Replacements in an antibody Fv directed at a WXG100 family protein

The binder covered a helical face of the WXG100 family type VII secretion target from Brachybacterium endophyticum, a surface rich in charged and polar side chains. All structures and outcomes described here were computed by prediction, and none was measured in an experiment.

Target sequence: MDVEQVQQIAKQLSDAAEDITTIEKDLTSGLRDVDWEGPDADDFRGTWESDVVPALQQIMKAVEALGSSAAKNASEQAAVSSH

Starting Fv: VH: QVQLQESGPGLVAPSQSLSITCTVSGFSLTSYAVNWVRQPPGKGLEWLGMISSHGKTTYNSALKSRLSISKDNSKSQVFLKMNSLHTDDTARYYCARMHSSLLDYWGQGTTVTVSS VL: DIVLTQSPASLSASVGETVTITCRASGNIFLYLAWYQQKQGKSPQLLVYYTDLLFDGVPSRFSGSGSGTQYSLKINSLQPDDFGSYYCQHLINGSTFGGGTKLEIK

Computed backbone of the complex, before any changes:
């Protein structure tokens, strides 16, 4: 195992999870600011809040969990190899 | 003008069930989630659960076995039910509108006393 | 489940001072953190959402910051109206409030 490459991938996964949150924050903030009213706007807001945001939260938590697992495995391998 | 108003029983005996109604105006329950939060006298806020615009529910894991949240979109009402009440359930109960990850409008709350 | 630990639990300060309240999460909450103010006998009111966005009508002397598991609310130049209790909250697939911070006049 190349411990440094795996640690870099783990960092990239953690950064990607934070990027997902930043994208969602910008879109939700933008949706609050847009001058858009009516039944279509209400349906979009409902779908955004009920379905889209929770789905993004599940994805970014899964991506972060992959990164944390990779970082842990790399750290454990580095400790064993250094002895 | 977004408003939420809680209506509950005031006094309830232990082991009975609590039912509280949140009546909303100025927004549609099909566009926003509603959360329930309680505050025991002199203590902090405790999140109870929520119901999404599409009717999905999520509960505080410590209370989940005793909680049920439902709604009637056409009546603009959200309902909280809690079973098997204890004196520790004495609190002010709030409903609040959720916009993504924030509770932007809150009701005044209704006090429920659980007393034997 | 994510636990939020606020510190300090209480704080005394004078008008005109700057104070900082912290909120530590037991796991990453990815900027999904809000701050609420509750004055005695009143409902909570939203101050900050998504870590650093001010809610409508909130004075710019309030600011939020943080990432990962460490978050802060800063109040510059305290006014008499700022005394009360402050709560952090995360909203990521469920929710938890912090234990609160009572800000009292010195």
């Amino acid at each position: 195992m190349d411990v440094e490459q795996v640690q870099q991938i783990a960092k990239q996964l953690s950064d990607a999870a934070e990027d997902i949150t930043t994208i969602e924050k910008d879109l939700t903030s933008g949706l609050r600011d847009v001058d858009w009213e009516g039944p279509d706007a209400d349906d979009f807001r409902g779908t955004w809040e009920s379905d889209v945001v929770p789905a993004l939260q599940q994805i970014m938590k899964a991506v972060e969990a992959l990164g944390s697992s990779a970082a842990k495995n790399a750290s454990e391998q580095a400790a064993v190899s250094s002895h | 003008q977004v408003q939420l108003q809680e209506s509950g029983p005031g006094l309830v005996a232990p082991s009975q069930s609590l039912s509280i109604t949140c009546t909303v105006s100025g927004f549609s329950l099909t566009s926003y989630a509603v959360n329930w939060v309680r505050q025991p006298p002199g203590k902090g806020l405790e999140w109870l659960g929520m119901i999404s615009s599409h009717g999905k529910t999520t509960y505080n894991s410590a209370l989940k076995s005793r909680l049920s949240i439902s709604k009637d979109n056409s009546k603009s009402q959200v309902f909280l039910k809690m079973n098997s009440l204890h004196t520790d359930d004495t609190a002010r109960y709030y409903c609040a509108r959720m916009h993504s990850s924030l509770l932007d409008y809150w009701g005044q709350g209704t006090t429920v006393t659980v007393s034997s | 489940d994510i636990v939020l630990t606020q510190s300090p639990a209480s704080l005394s300060a004078s008008v005109g001072e700057t104070v900082t309240i912290t909120c530590r999460a037991s796991g990453n909450i990815f900027l999904y953190l809000a701050w609420y103010q509750q004055k005695q006998g009143k409902s909570p009111q939203l101050l900050v959402y998504y870590t650093d966005l001010l809610f409508d009508g909130v004075p710019s002397r309030f600011s939020g910051s943080g990432s990962g598991t460490q978050y802060s609310l800063k109040i510059n130049s305290l006014q008499p109206d700022d005394f009360g209790s402050y709560y952090c909250q995360h909203l990521i697939n469920g929710s938890t409030f912090g234990g609160g911070t009572k800000l009292e006049i010195k």

Numbering runs sequentially along each chain, without an antibody scheme. Binder residues are marked heavy or light, and unmarked residues belong to the target. Each mutant was made from the parent, the best design at that point.

Heavy S53Q replaced a CDR-H2 serine that lay against G46 and hydrogen-bonded to its backbone. Predicted affinity was similar to the parent's. The glutamine reached S50 and the backbone of E49 instead, probably trading one polar contact for an equivalent one.

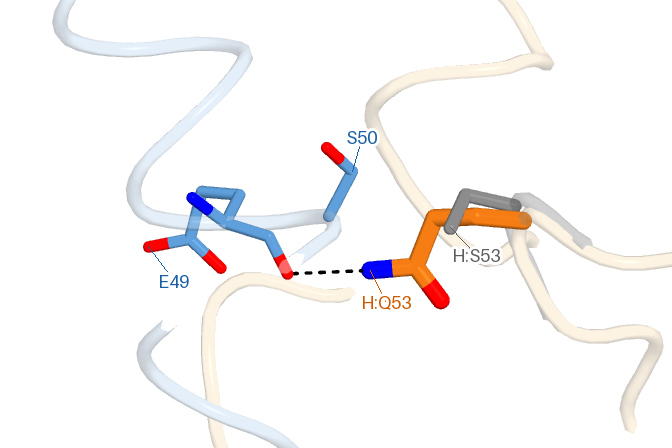
Heavy S53Q near target E49 and S50, with the old binder laid onto the new pose (old side chain gray, new orange, target residues blue). In every panel, a dashed line is a polar contact in that particular model; the discussion ignores those that don't recur across predictions.

Heavy S100R + light I92P altered a serine touching T28 and an isoleucine touching Q57, M60 and K61. Engineered into the parent, the pair greatly loosened predicted binding. Neither new residue could be placed reliably, so contacts could not explain the loss.

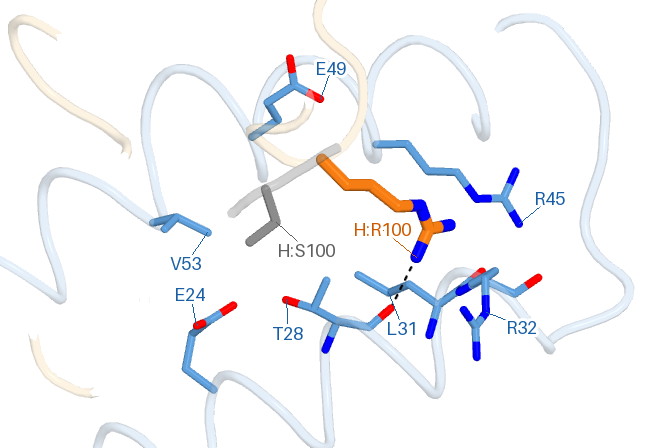
Heavy S100R among target T28, R32, R45 and E49.

Light Y32H replaced a CDR-L1 tyrosine that contacted T21, E24, Q57 and M60 and hydrogen-bonded to E24. Modelled affinity rose above the parent's, and this mutant became the parent. Histidine bonded to both E24 and Q57 while staying against M60. Its two ring nitrogens probably suited these polar neighbours, outweighing the contacts light F30 lost with A17 and T21.

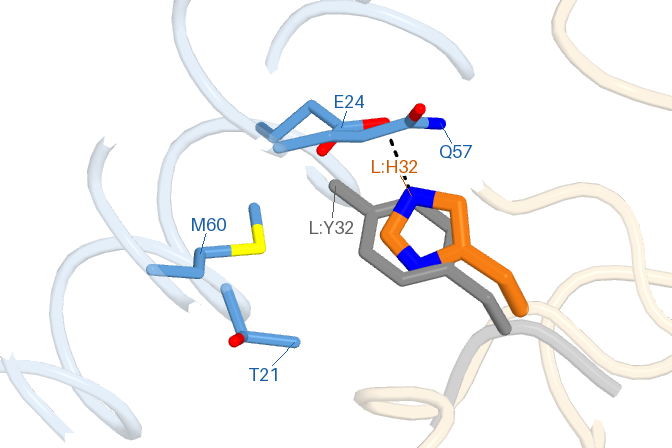
Light Y32H with target T21, E24, Q57 and M60.

Heavy S101I + light L91M changed a serine that grazed E24 and V53 and a leucine whose backbone bonded to Q57. In the calculation the pair appeared to boost binding, and both were carried forward. The isoleucine only brushed V53 and Q57, and the methionine kept the backbone bond, leaving the gain unexplained.

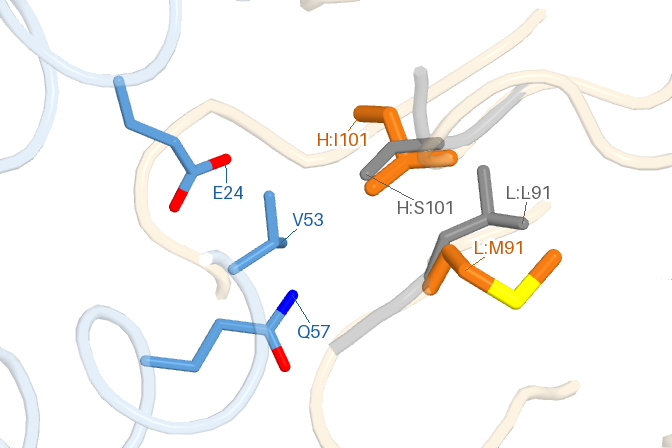
Heavy S101I + light L91M near target E24, V53 and Q57.

Heavy H99I + light I92S replaced a histidine resting on R32 and an isoleucine resting on Q57 and K61. The mutant was predicted to be a far weaker binder. Both new residues made only marginal contact, and CDR-H2 lost hydrogen bonds to G46 and S50. Poorer packing at either position may have been responsible.

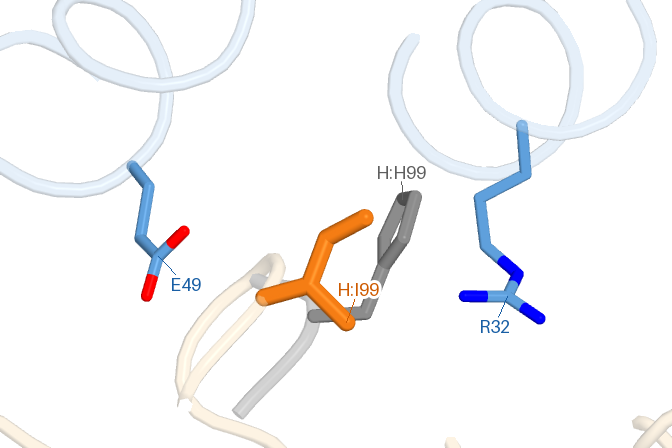
Heavy H99I beside target R32 and E49.

Light N93P replaced a CDR-L3 asparagine that bonded to Q58 and, through its backbone, to Q57. Predicted affinity was far lower. Proline lost both bonds and lay loosely near E49 and P54, while CDR-H2 also lost contacts. Its rigid ring and lack of an amide hydrogen probably unsettled the loop.

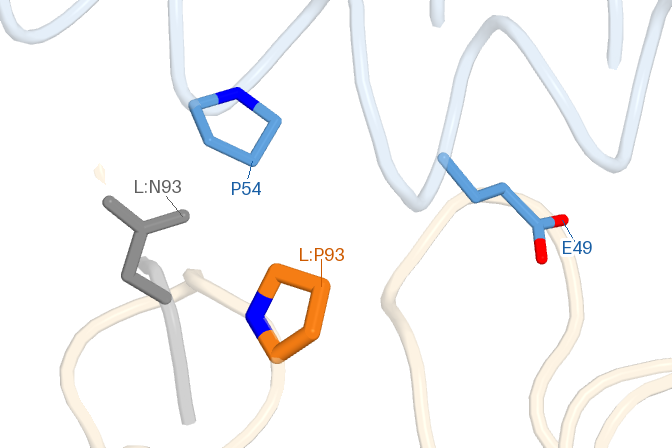
Light N93P near target E49 and P54, with the old binder laid onto the new pose.

Heavy H54N replaced a histidine that touched G46, T47 and S50 and bonded to D51. The replacement preserved modelled binding. Asparagine retained the S50 and D51 contacts, suggesting that the ring was dispensable, as was the salt bridge that heavy K56 lost with D51.

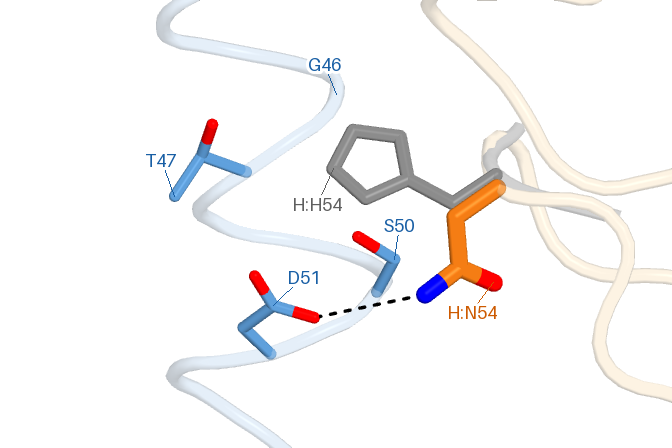
Heavy H54N with target G46, T47, S50 and D51.

Heavy T30I + heavy S100D changed a CDR-H1 threonine that skimmed G46 and a CDR-H3 serine now only loosely near T28, W48 and E49. Expected affinity stayed about level. Isoleucine met D42, and aspartate met T28 and bonded to W48. The cost of stripping water from a carboxylate near E49 may have offset these additions.

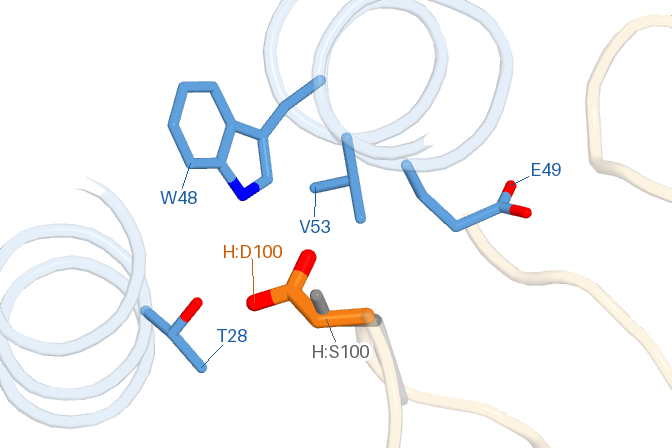
Heavy S100D with target T28, W48, E49 and V53.

Heavy S53V + light F55Y altered the serine bonded to the G46 backbone and a CDR-L2 phenylalanine lying against R32. Computationally, the pair appeared neutral. Valine still touched G46 and tyrosine still touched R32, again suggesting that the serine's hydrogen bond mattered little.

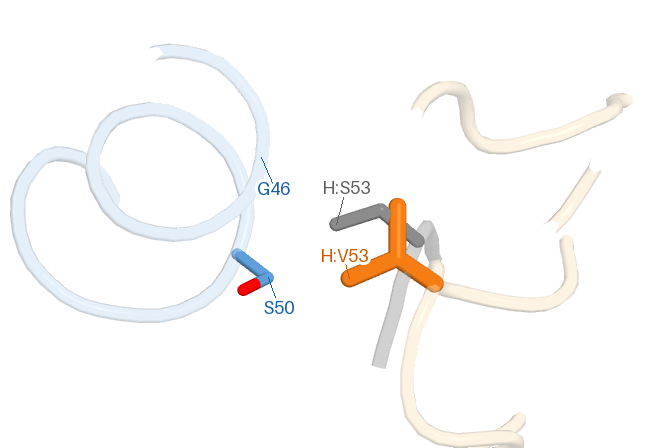
Heavy S53V beside target G46 and S50.

Light H32Y + light L53D replaced the histidine bonded to E24 and Q57 and a leucine lying along K25. The mutant was predicted to be a weaker binder. Aspartate formed a salt bridge with K25, but tyrosine lost the Q57 bond, and light Y49 and light F55 left R32. Given the earlier single replacement at light position 32, the reversion probably contributed.

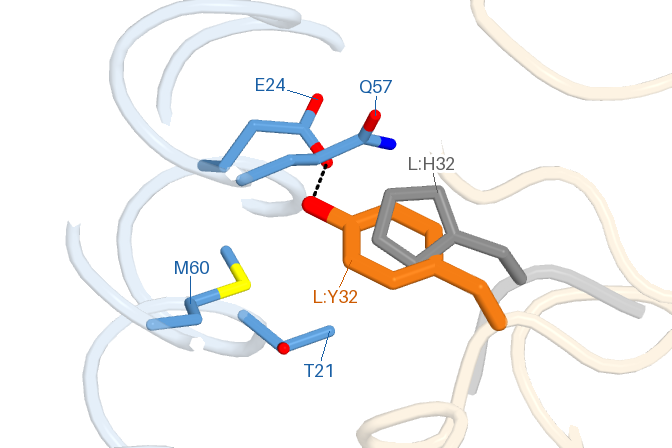
Light H32Y with target T21, E24, Q57 and M60.

Heavy K56L replaced the CDR-H2 lysine paired with D51. Predicted affinity was similar to the parent's. Leucine merely grazed S50, so the salt bridge had probably contributed little, as is common when water competes for both charges.

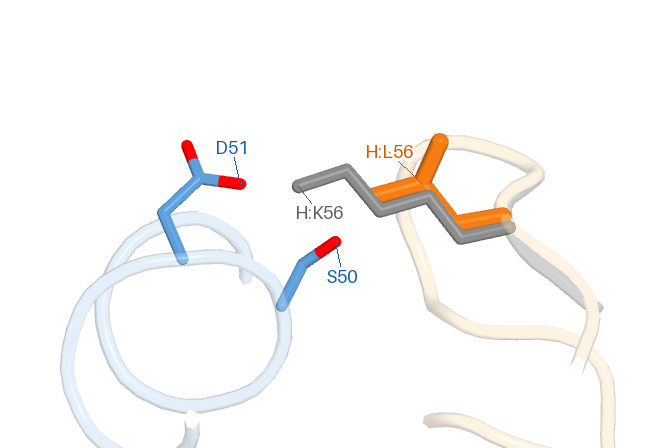
Heavy K56L near target S50 and D51.

Heavy S53F + heavy S100L replaced the serine on G46 and the serine loosely facing T28, W48 and E49. Introduced together, they tightened predicted binding, and the mutant became the parent. Phenylalanine spread over D43, G46, T47 and S50. Leucine settled among T28, L31, R32 and R45, and the CDR-H3 backbone gained hydrogen bonds to R32 and E49. Both larger side chains probably filled space the serines had left open, although their shares could not be separated.

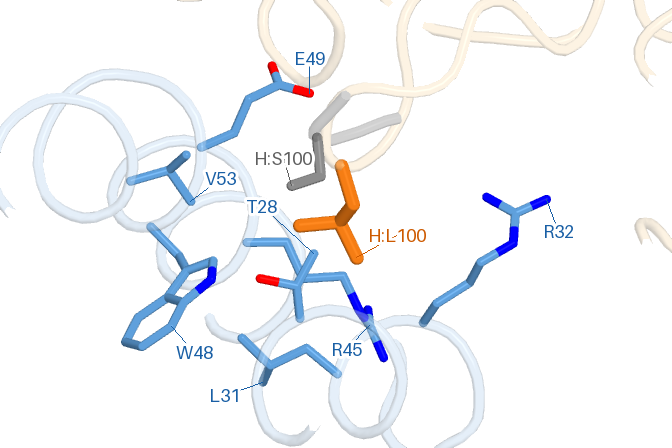
Heavy S100L among target T28, L31, R32, R45 and E49.

Heavy L100Q + light Y50R changed that leucine and a CDR-L2 tyrosine that bonded to E24 and lay on E24 and K25. Modelled affinity sank far below the parent's. Glutamine kept R32 and E49 but lost T28, L31 and R45, while arginine formed a salt bridge with E24. Charge pairing apparently could not make up for lost nonpolar packing at one or both sites.

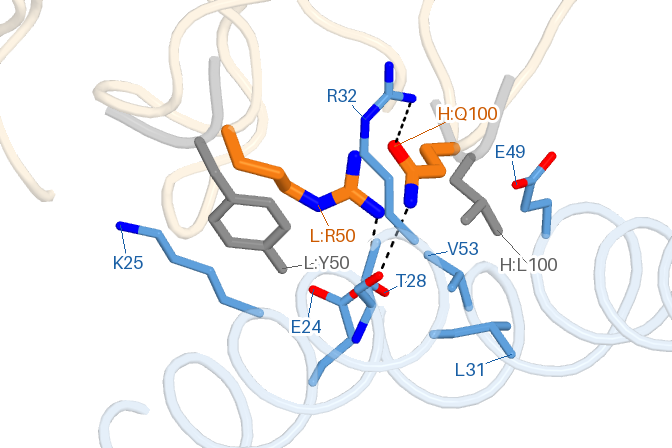
Heavy L100Q + light Y50R with target E24, K25, T28, R32 and E49.

Heavy L102V + light F30G replaced a leucine touching R32 and a phenylalanine spanning T21, M60, K61 and E64. In the prediction the pair appeared to compromise binding severely. Valine made no consistent contact, glycine scarcely reached T21, and light H32 left M60. Shortening these side chains probably uncovered surface the parent had buried.

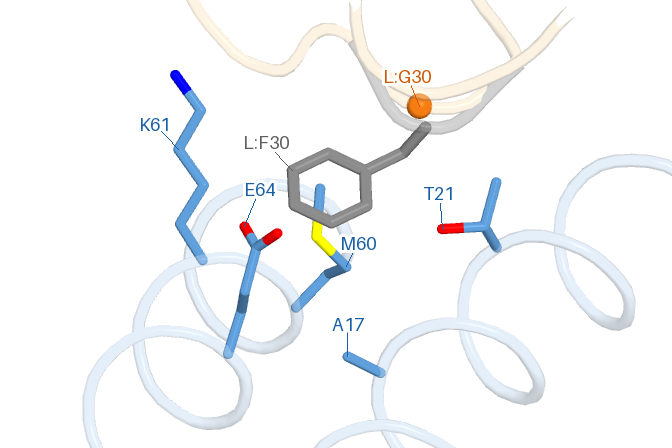
Light F30G with target T21, M60, K61 and E64.

Heavy I101K replaced a CDR-H3 isoleucine whose backbone bonded to E49. The mutant was computed to be a weaker binder. Lysine kept that bond and leaned on E49 and V53, but backbone bonds from heavy H99 to R32 and light N93 to Q57 disappeared. Accommodating a long, charged side chain may have disturbed both loops.

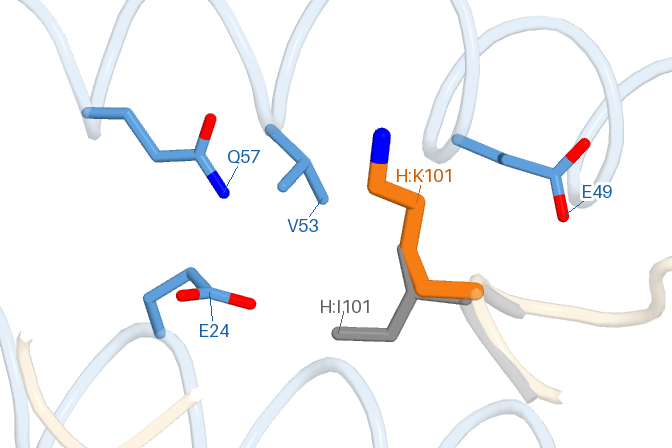
Heavy I101K with target E24, E49, V53 and Q57.

Heavy H54K replaced a histidine that by now only brushed D43. Predicted affinity was about unchanged. Lysine formed a salt bridge with D43, probably too exposed to add much.

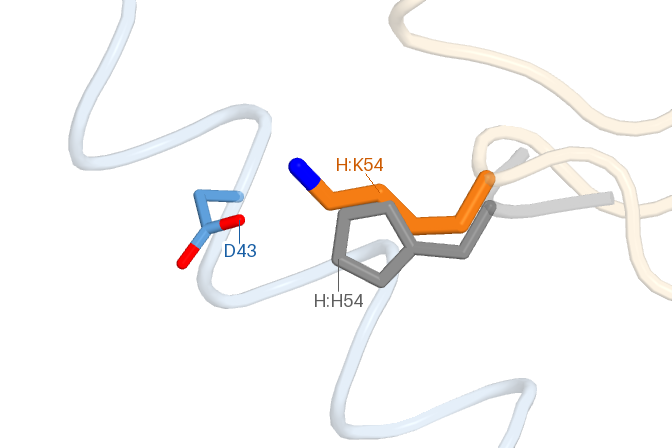
Heavy H54K beside target D43.

Light N28K replaced a CDR-L1 asparagine that touched and hydrogen-bonded to E64. Placed in the parent, it preserved modelled binding. Lysine stayed against E64 and formed a salt bridge, apparently an even exchange.

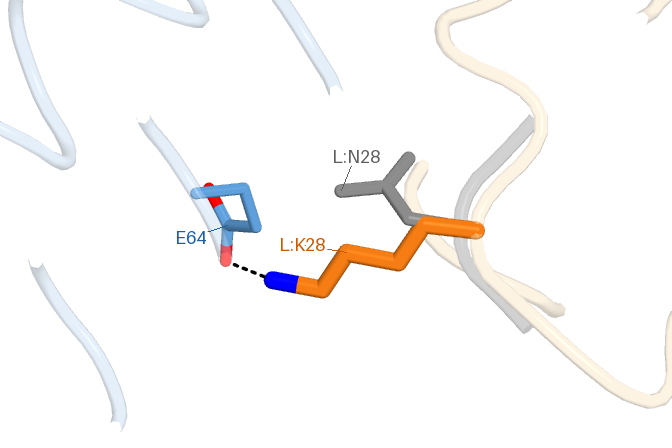
Light N28K beside target E64.

The best design overall carried heavy S53F + heavy S100L + heavy S101I + light Y32H + light L91M. It was predicted to bind far better than the starting Fv, with a confidently modelled interface.

Final Fv: VH: QVQLQESGPGLVAPSQSLSITCTVSGFSLTSYAVNWVRQPPGKGLEWLGMISFHGKTTYNSALKSRLSISKDNSKSQVFLKMNSLHTDDTARYYCARMHLILLDYWGQGTTVTVSS VL: DIVLTQSPASLSASVGETVTITCRASGNIFLHLAWYQQKQGKSPQLLVYYTDLLFDGVPSRFSGSGSGTQYSLKINSLQPDDFGSYYCQHMINGSTFGGGTKLEIK

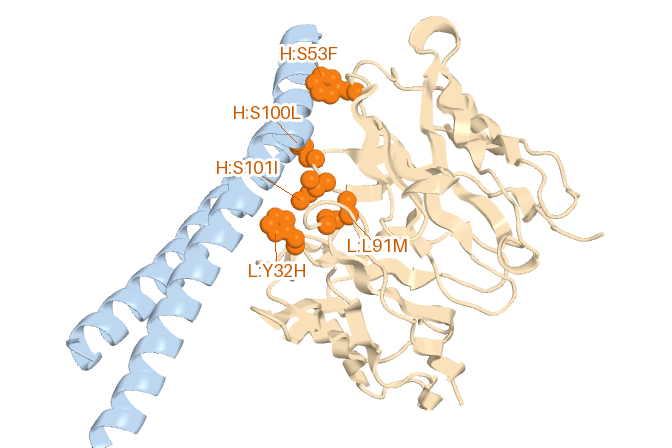
The final complex, with the target pale blue, the binder pale orange and side chains differing from the start as orange spheres.

The predictions favored nonpolar bulk in the heavy loops: phenylalanine at heavy 53 over G46, leucine at heavy 100 between T28, L31, R32 and R45, and isoleucine at heavy 101, with the CDR-H3 backbone bonded to R32 and E49. These residues, like light M91, arrived in pairs, so individual credit remained uncertain. The clearest single preference was histidine at light 32, a compact polar ring bridging E24 and Q57. Asparagine at light 93, with its backbone bond to Q57, was strongly preferred to proline.

The predictions also disfavored lysine at heavy 101 and, on evidence from double mutants only, argued for keeping the side chains of heavy H99, heavy L102, light F30, light Y50 and light I92. Heavy positions 54 and 56 and light position 28 tolerated change. No mutant that added a salt bridge improved predicted binding: despite its many charges, this surface appeared to reward close packing and well-placed hydrogen bonds.